The binder covers a patch of a DUF5329 domain-containing protein from Pseudomonadota where one face of a helix meets neighbouring loops, offering both hydrophobic side chains and hydrogen-bonding groups.

Target sequence: MWRIICISCCLFAATESQAALNPQSQEEVGKLLVFVESSGCSFIRNGSAYDGKEARMHLQQKLDYLENKGLVDSSEDFIKRAATGSSISGKPYSVDCNGQQQPSADWLNGELQRIRQP

Starting minibinder, 63 residues: PPPEFFFSAKFLSYILREYRRSNIDFKDFLRRIAREFGFDEEMEEYLLSYSEERLEREVEILA

A model of the two together, with the target as the first chain:
């Protein structure tokens, strides 16, 4: 059974080059993290609920991990790769604001669009 | 060459789960994994660079 596991899925991802957040994306991601912390919402991950400070801390840890591996090159990549869901189970993260629950990715993409308005 | 390579989140989660179900020393377990998956010397050396603590931390972050 163990030998049936897909080798390309289990072994190794090689990246050629590095992606890195440019100054605009660094500023946008920082604003998104502040938005998470200050929202007053509840953040649901792996069946548990976290406050904004806890959620920001986890997203910062995941961002640091991705940056160290050269795996994030934009604010959209941050949302897609860090904030959308578990990298292990694929289960989406969600946010509950005043009883209104939605995917964390949709919530953060909405704020990113707001940040980018003239 | 290994510094810009990494294992997938699913693979890291798999090896932590299987390690916890075993009664084998951590490094001996990693050598067993390298043999089972047919890793070459570079990939095995990279895998053996993991400590148990680093593996646990990375899986926790990626969850």

All structures and outcomes here are computed, not measured. Each candidate mutates the template, the best binder so far. Residues belong to the binder unless identified as the target's.

Problem: Do Phe5 to Glu, Phe11 to Met and Ala63 to Thr make a better or a worse binder?

Solution: A worse one, by prediction. In the template, Phe11 rests against target Cys10, and the Ala63 backbone hydrogen-bonds to target Asn46, Ser86 and Tyr93. The candidate cannot be placed reliably, and no single mutation can be blamed.

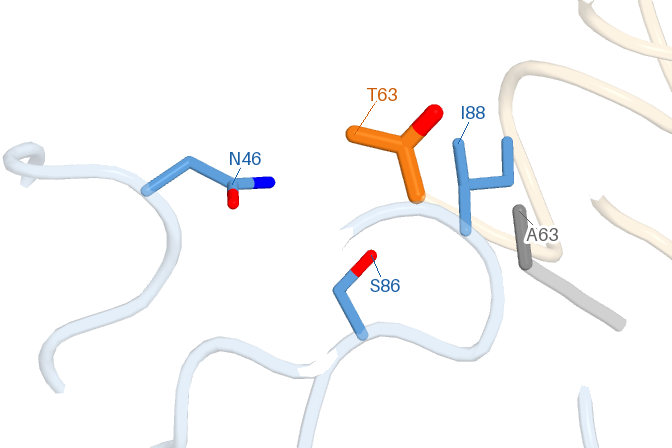
Ala63 to Thr, with the old side chain gray, the new one orange, and target Asn46, Ser86 and Ile88 blue. In every panel, a dashed line is a polar contact in that particular model; the text goes by what most predictions agree on, which may be fewer bonds.

Problem: Where does a candidate with Phe11 to Val and Ala63 to Ser stand against the template?

Solution: Ahead in predicted binding, so it becomes the template. The binder shifts, Val11 gives up target Cys10, and the Ser63 backbone bonds to target Asn46 and Ser86 but not Tyr93. These losses do not explain the gain.

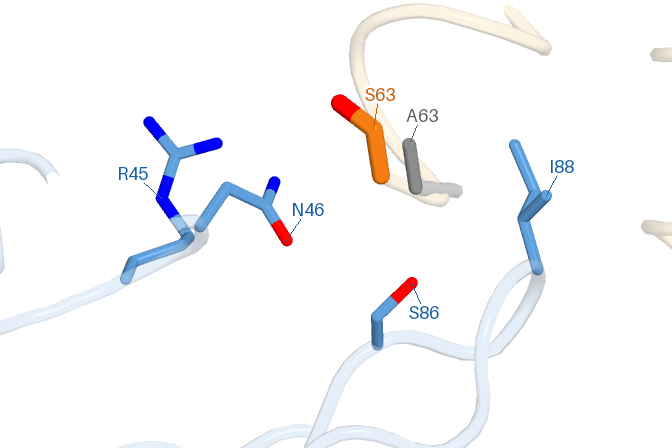
Ala63 to Ser beside target Arg45, Asn46, Ser86 and Ile88.

Problem: Is combining Ser13 to Met, Val59 to Ile and Ile61 to Asp harmful or helpful?

Solution: Very harmful, the prediction suggests. Ile61 lies against target Gln61 and Lys62, and short, charged aspartate may cover their hydrocarbon portions poorly. No dependable pose emerges, and the other mutations could contribute.

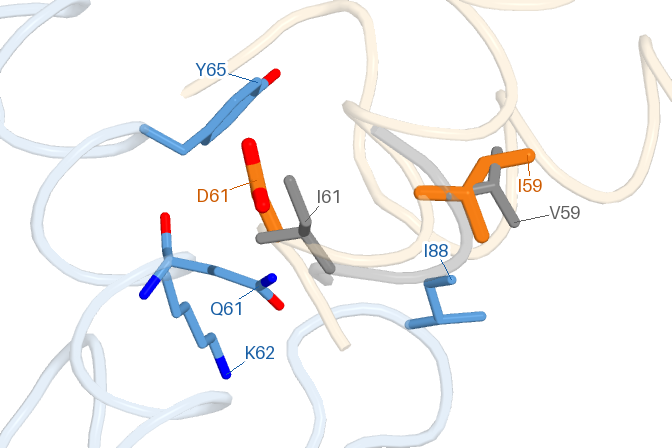
Ile61 to Asp and Val59 to Ile, with target Gln61, Lys62, Tyr65 and Ile88.

Problem: Would adopting Val11 to Phe and Glu60 to Arg improve the template?

Solution: No, a large predicted setback. Val11 has no stable partner, Glu60 only grazes target Arg45 and His58, and the candidate's placement is uncertain. Putting arginine near target Arg45 may introduce repulsion.

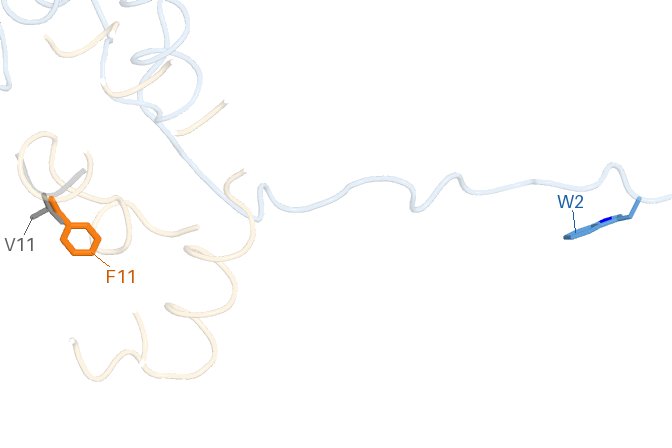
Val11 to Phe, with target Trp2.

Problem: Could you assess whether Met43 to Leu and Glu58 to Tyr give a better or a worse binder?

Solution: A far worse one, as modelled. Met43 contacts target Trp2 and Ile5, while Glu58 both touches and hydrogen-bonds to target Tyr65. A bulky tyrosine may disrupt that pairing, though no reliable pose is available to check.

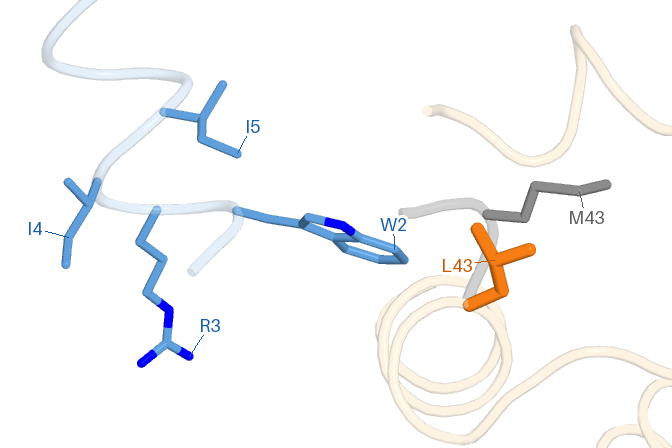
Met43 to Leu, with target Trp2, Arg3, Ile4 and Ile5.

Problem: Where do Ser8 to Trp and Lys10 to Arg leave the binder?

Solution: About level in predicted binding, so the template stays. Trp8 brushes target Tyr65, and Arg10 meets target Ile88 as lysine does. In a shifted pose, Phe5 gains target Tyr65, Leu66 and Leu71 while Ala9 loses target Ile88, perhaps an even trade.

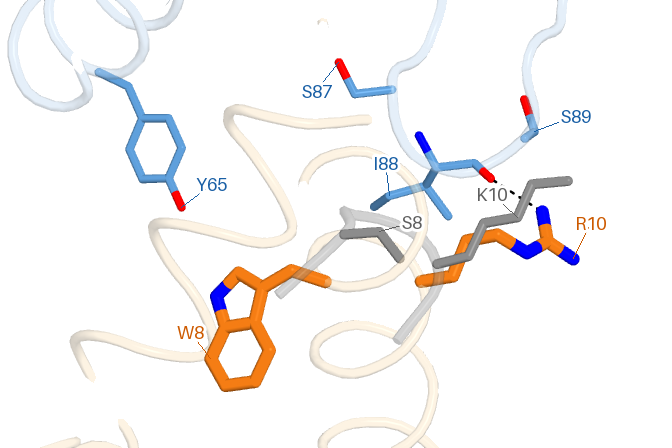
Lys10 to Arg and Ser8 to Trp, with target Tyr65 and Ile88.

Problem: Are Glu4 to Ile, Ile61 to Leu and Leu62 to Tyr together harmful or helpful?

Solution: Severely harmful, by computation. Leu62 nestles among target Tyr65, Ser87 and Ile88, bonding backbone to backbone with that serine. Tyrosine may be too large there, and leucine's different branching may fit position 61 poorly. The new contacts are unresolved.

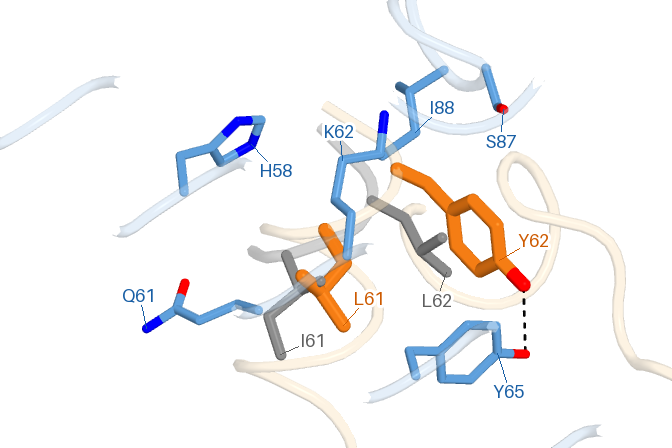
Leu62 to Tyr and Ile61 to Leu, with target Gln61, Lys62, Tyr65 and Ile88.

Problem: Would the template improve with Ile61 to Phe and Ser63 to Asp?

Solution: No, a major setback is predicted. The Ile61 backbone bonds to target His58, and that of Ser63 to target Asn46 and Ser86. A large ring or an extra charge could unseat this end of the chain, and the candidate finds no convincing position.

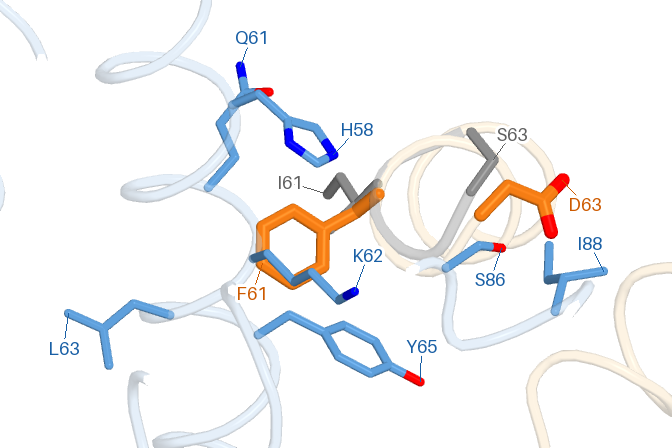
Ile61 to Phe and Ser63 to Asp, with target His58, Gln61, Lys62 and Ser86.

Problem: Is the binder better or worse with Glu4 to Val and Leu62 to Glu?

Solution: Much worse, according to the prediction. Glu4 has no lasting contact, so suspicion falls on position 62, where glutamate would press a charge against target Tyr65 and Ile88. Without a trustworthy pose, this remains an inference.

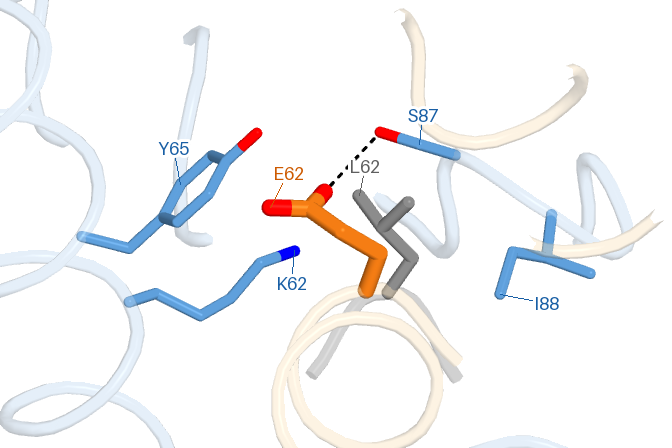
Leu62 to Glu, with target Lys62, Tyr65, Ser87 and Ile88.

Problem: How does a candidate with Phe6 to Ala, Leu12 to Met and Phe37 to Asp compare with the template?

Solution: It falls behind in predicted binding. The Phe6 ring lies against target Lys69 and Leu71, whereas Ala6 only skims target Ser87 in an altered pose. Met12 and Asp37 make faint contacts. Losing the ring may matter, as may charging a hydrophobic helix position.

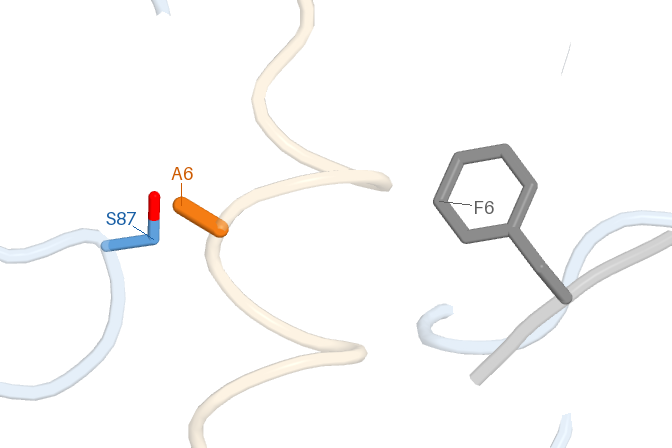
Phe6 to Ala, with target Ser87.

Problem: Is the set of Pro3 to Ser, Glu4 to Lys and Phe6 to Tyr harmful or helpful?

Solution: Neither, as computed, and the template stays. Tyr6 keeps target Lys69 and Leu71, suggesting that either ring serves. As the binder shifts, Tyr6 also reaches target Ala14 and Thr15, and Lys4 meets target Glu16, without evident benefit.

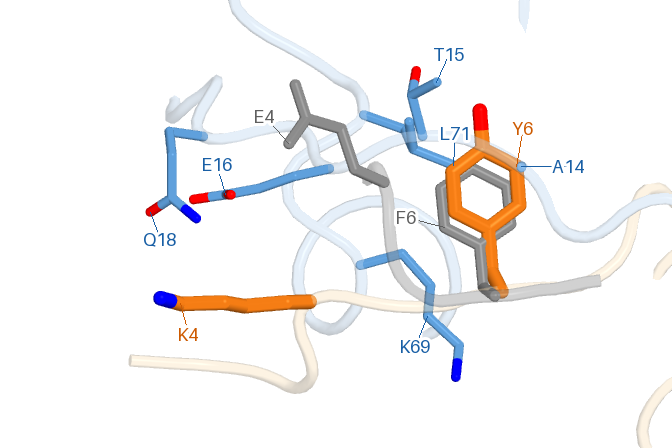
Phe6 to Tyr and Glu4 to Lys, with target Ala14, Glu16, Lys69 and Leu71.

Problem: Would taking Pro2 to Gln, Phe7 to Val and Ser63 to Gln be an improvement?

Solution: No, a predicted setback. Positions 2 and 7 lack stable partners before and after. Gln63 keeps serine's backbone bonds, adds one to target Tyr93 and touches target Ile88. The pose moves, but the contacts leave the decline unexplained.

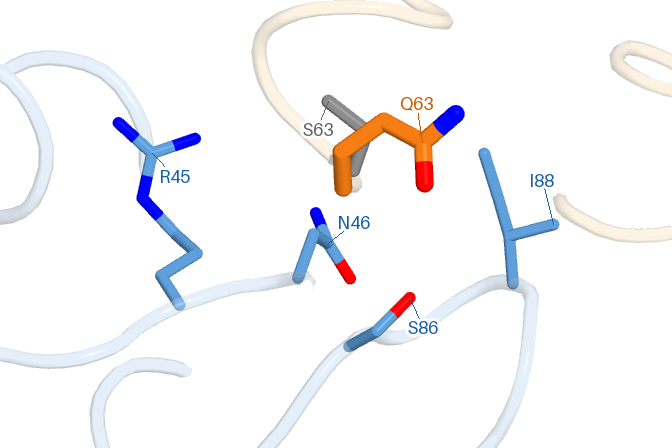
Ser63 to Gln, with target Arg45, Asn46, Ser86 and Ile88.

Problem: Do Lys10 to Leu, Ser13 to Met and Val59 to Leu yield a better or a worse binder?

Solution: A worse one is expected. All three positions border target Ile88. Leu10 loosens lysine's contact, Met13 keeps serine's, and Leu59 engages more than valine. Extra bulk around this protruding group of carbons may force the accompanying shift.

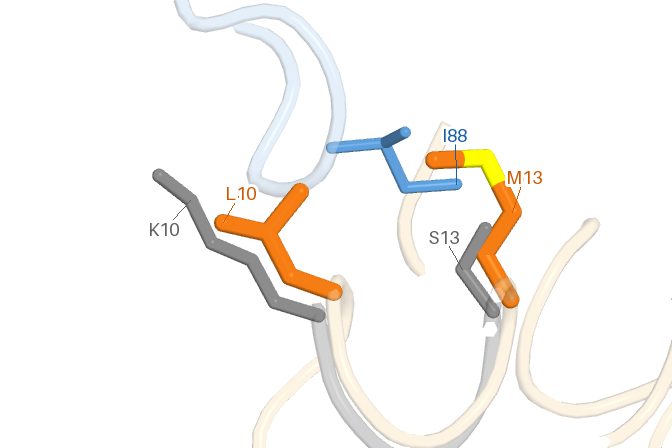
Lys10 to Leu and Ser13 to Met, with target Ile88.

Problem: Would you tell me where Phe5 to Tyr with Phe39 to Leu stands?

Solution: Roughly level in the prediction, so the template is kept. Tyr5 newly reaches target Leu71, while position 39 stays off the interface. The repositioned binder brings Glu4 against target Lys69 but draws Ala9 from target Ile88, changes that may cancel.

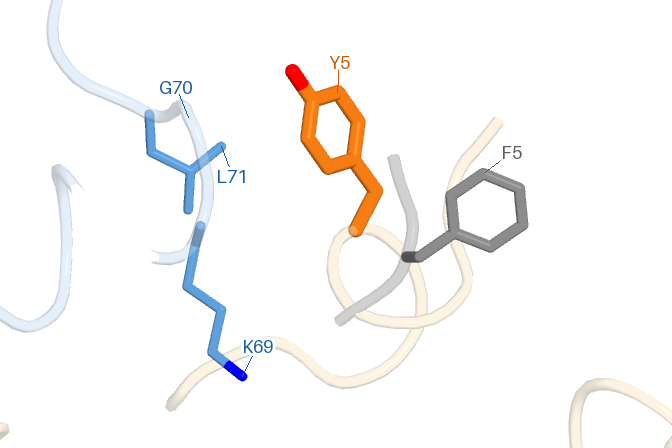
Phe5 to Tyr, with target Lys69, Gly70 and Leu71.

Problem: Are Glu4 to Pro, Ser13 to Gly and Met43 to Val harmful or helpful?

Solution: Greatly helpful, by prediction, and all three enter the template. Pro4, like glutamate, has no firm partner, Gly13 eases off target Ile88, and Val43 releases target Trp2 and Ile5. The binder resettles: Val59 replaces Ala9 against target Ile88, and the Ser63 backbone gains a bond to target Tyr93. Glycine may make room for this, but no mutation is tested alone.

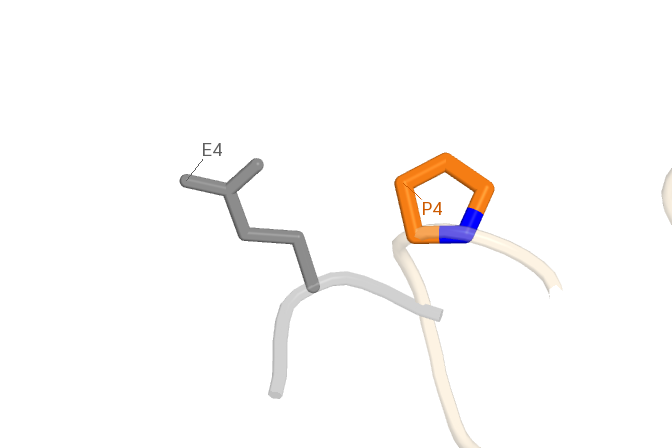
Glu4 to Pro, with no target residue near enough to draw.

Problem: Would adding Phe7 to Gln and Glu60 to Arg improve the template?

Solution: No, the model indicates a setback. Neither residue at position 7 holds the target, and Arg60 grazes target His58 but no longer Arg45. The pose changes and Phe6 leaves target Lys69 and Leu71, a loss that new contacts from Pro2 and Leu62 apparently fail to offset.

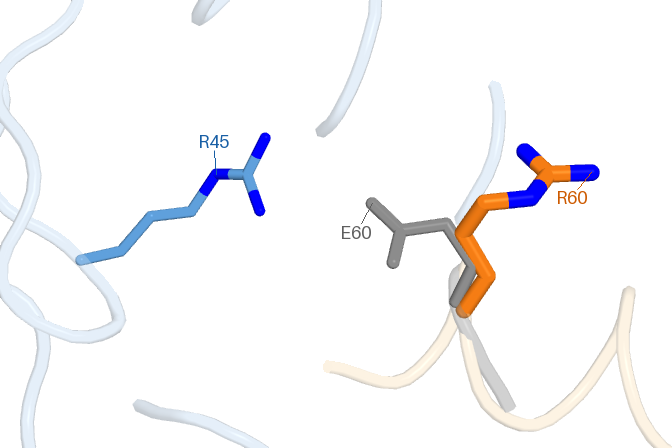
Glu60 to Arg, with target Arg45.

Problem: Do Lys10 to Arg and Val11 to Phe make the binder better or worse?

Solution: Neither; predicted binding stays comparable and the template is unchanged. Arg10, like lysine, only skims the target's Ile88 loop. Phe11 gains target Cys10, and Glu36 forms a salt bridge with target Arg3, so contacts near the target's N-terminus seem to add little.

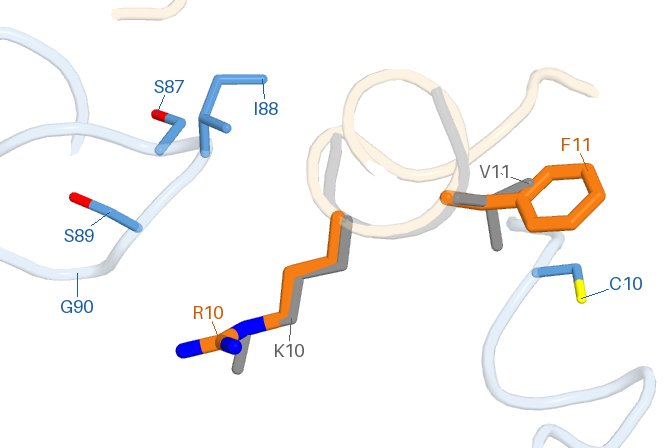
Lys10 to Arg and Val11 to Phe, with target Cys10, Ser87 and Ile88.

Problem: Where does Val59 to Leu plus Ile61 to Glu rank against the template?

Solution: Far behind, as predicted. Val59 leans on target Ile88, and Ile61 on target Gln61, Lys62 and Tyr65. The candidate has no credible pose. Despite the nearby lysine, this site probably needs hydrophobic cover more than an opposite charge.

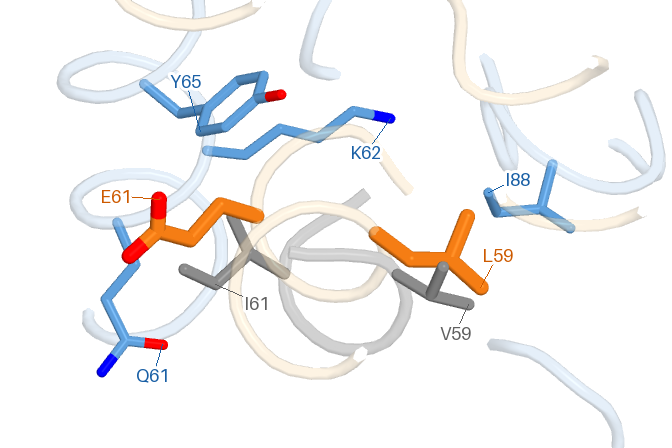
Ile61 to Glu and Val59 to Leu, with target Gln61, Lys62, Tyr65 and Ile88.

Problem: Is combining Phe7 to Gln, Ile15 to Val and Asp40 to Ser harmful or helpful?

Solution: Harmful, the computation suggests. None of these positions steadily touches the target before or after, yet the binder moves and Phe6 loses target Lys69 and Leu71. Both candidates carrying Gln7 show this loss, so Phe7 may help position its neighbour.

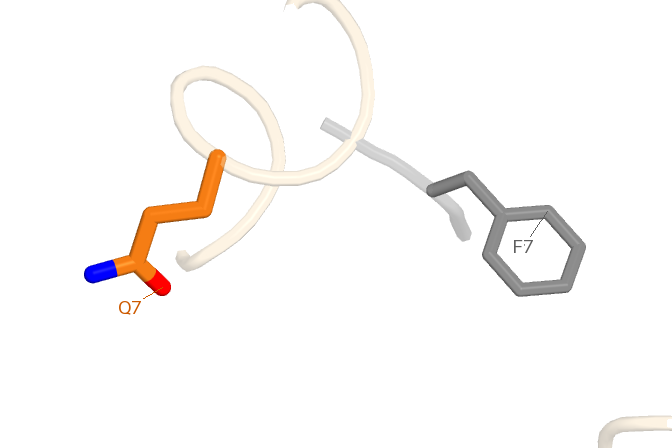
Phe7 to Gln, with no target residue near enough to draw.

The best design carries Glu4 to Pro, Phe11 to Val, Ser13 to Gly, Met43 to Val and Ala63 to Ser. It is predicted to bind far better than the start, with a confidently modelled interface.

Final sequence: PPPPFFFSAKVLGYILREYRRSNIDFKDFLRRIAREFGFDEEVEEYLLSYSEERLEREVEILS

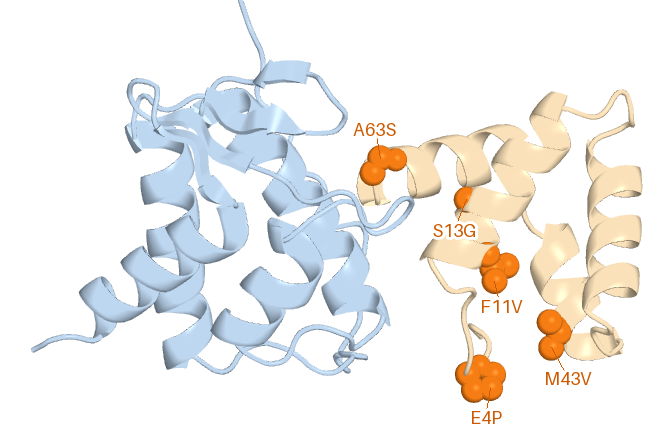
The final complex, with the target pale blue, the binder pale orange and side chains that differ from the start as orange spheres.

The predictions favor a binder anchored by its C-terminal end. Glu58 hydrogen-bonds to target Tyr65, Val59 meets target Ile88, and the aliphatic Ile61 and Leu62 cover the target's helix and adjoining loop. A small residue at position 63 offers its backbone to target Asn46 and Tyr93. Elsewhere, they favor an aromatic ring at position 6 against target Lys69 and Leu71, phenylalanine beside it, and possibly minimal bulk at position 13.

Candidates with acidic or aromatic residues at 61 or 62, arginine at 60, or side chains larger than serine at 63 all fare worse in prediction, although each carries other mutations too. Extra contacts with the target's N-terminal stretch bring no predicted advantage.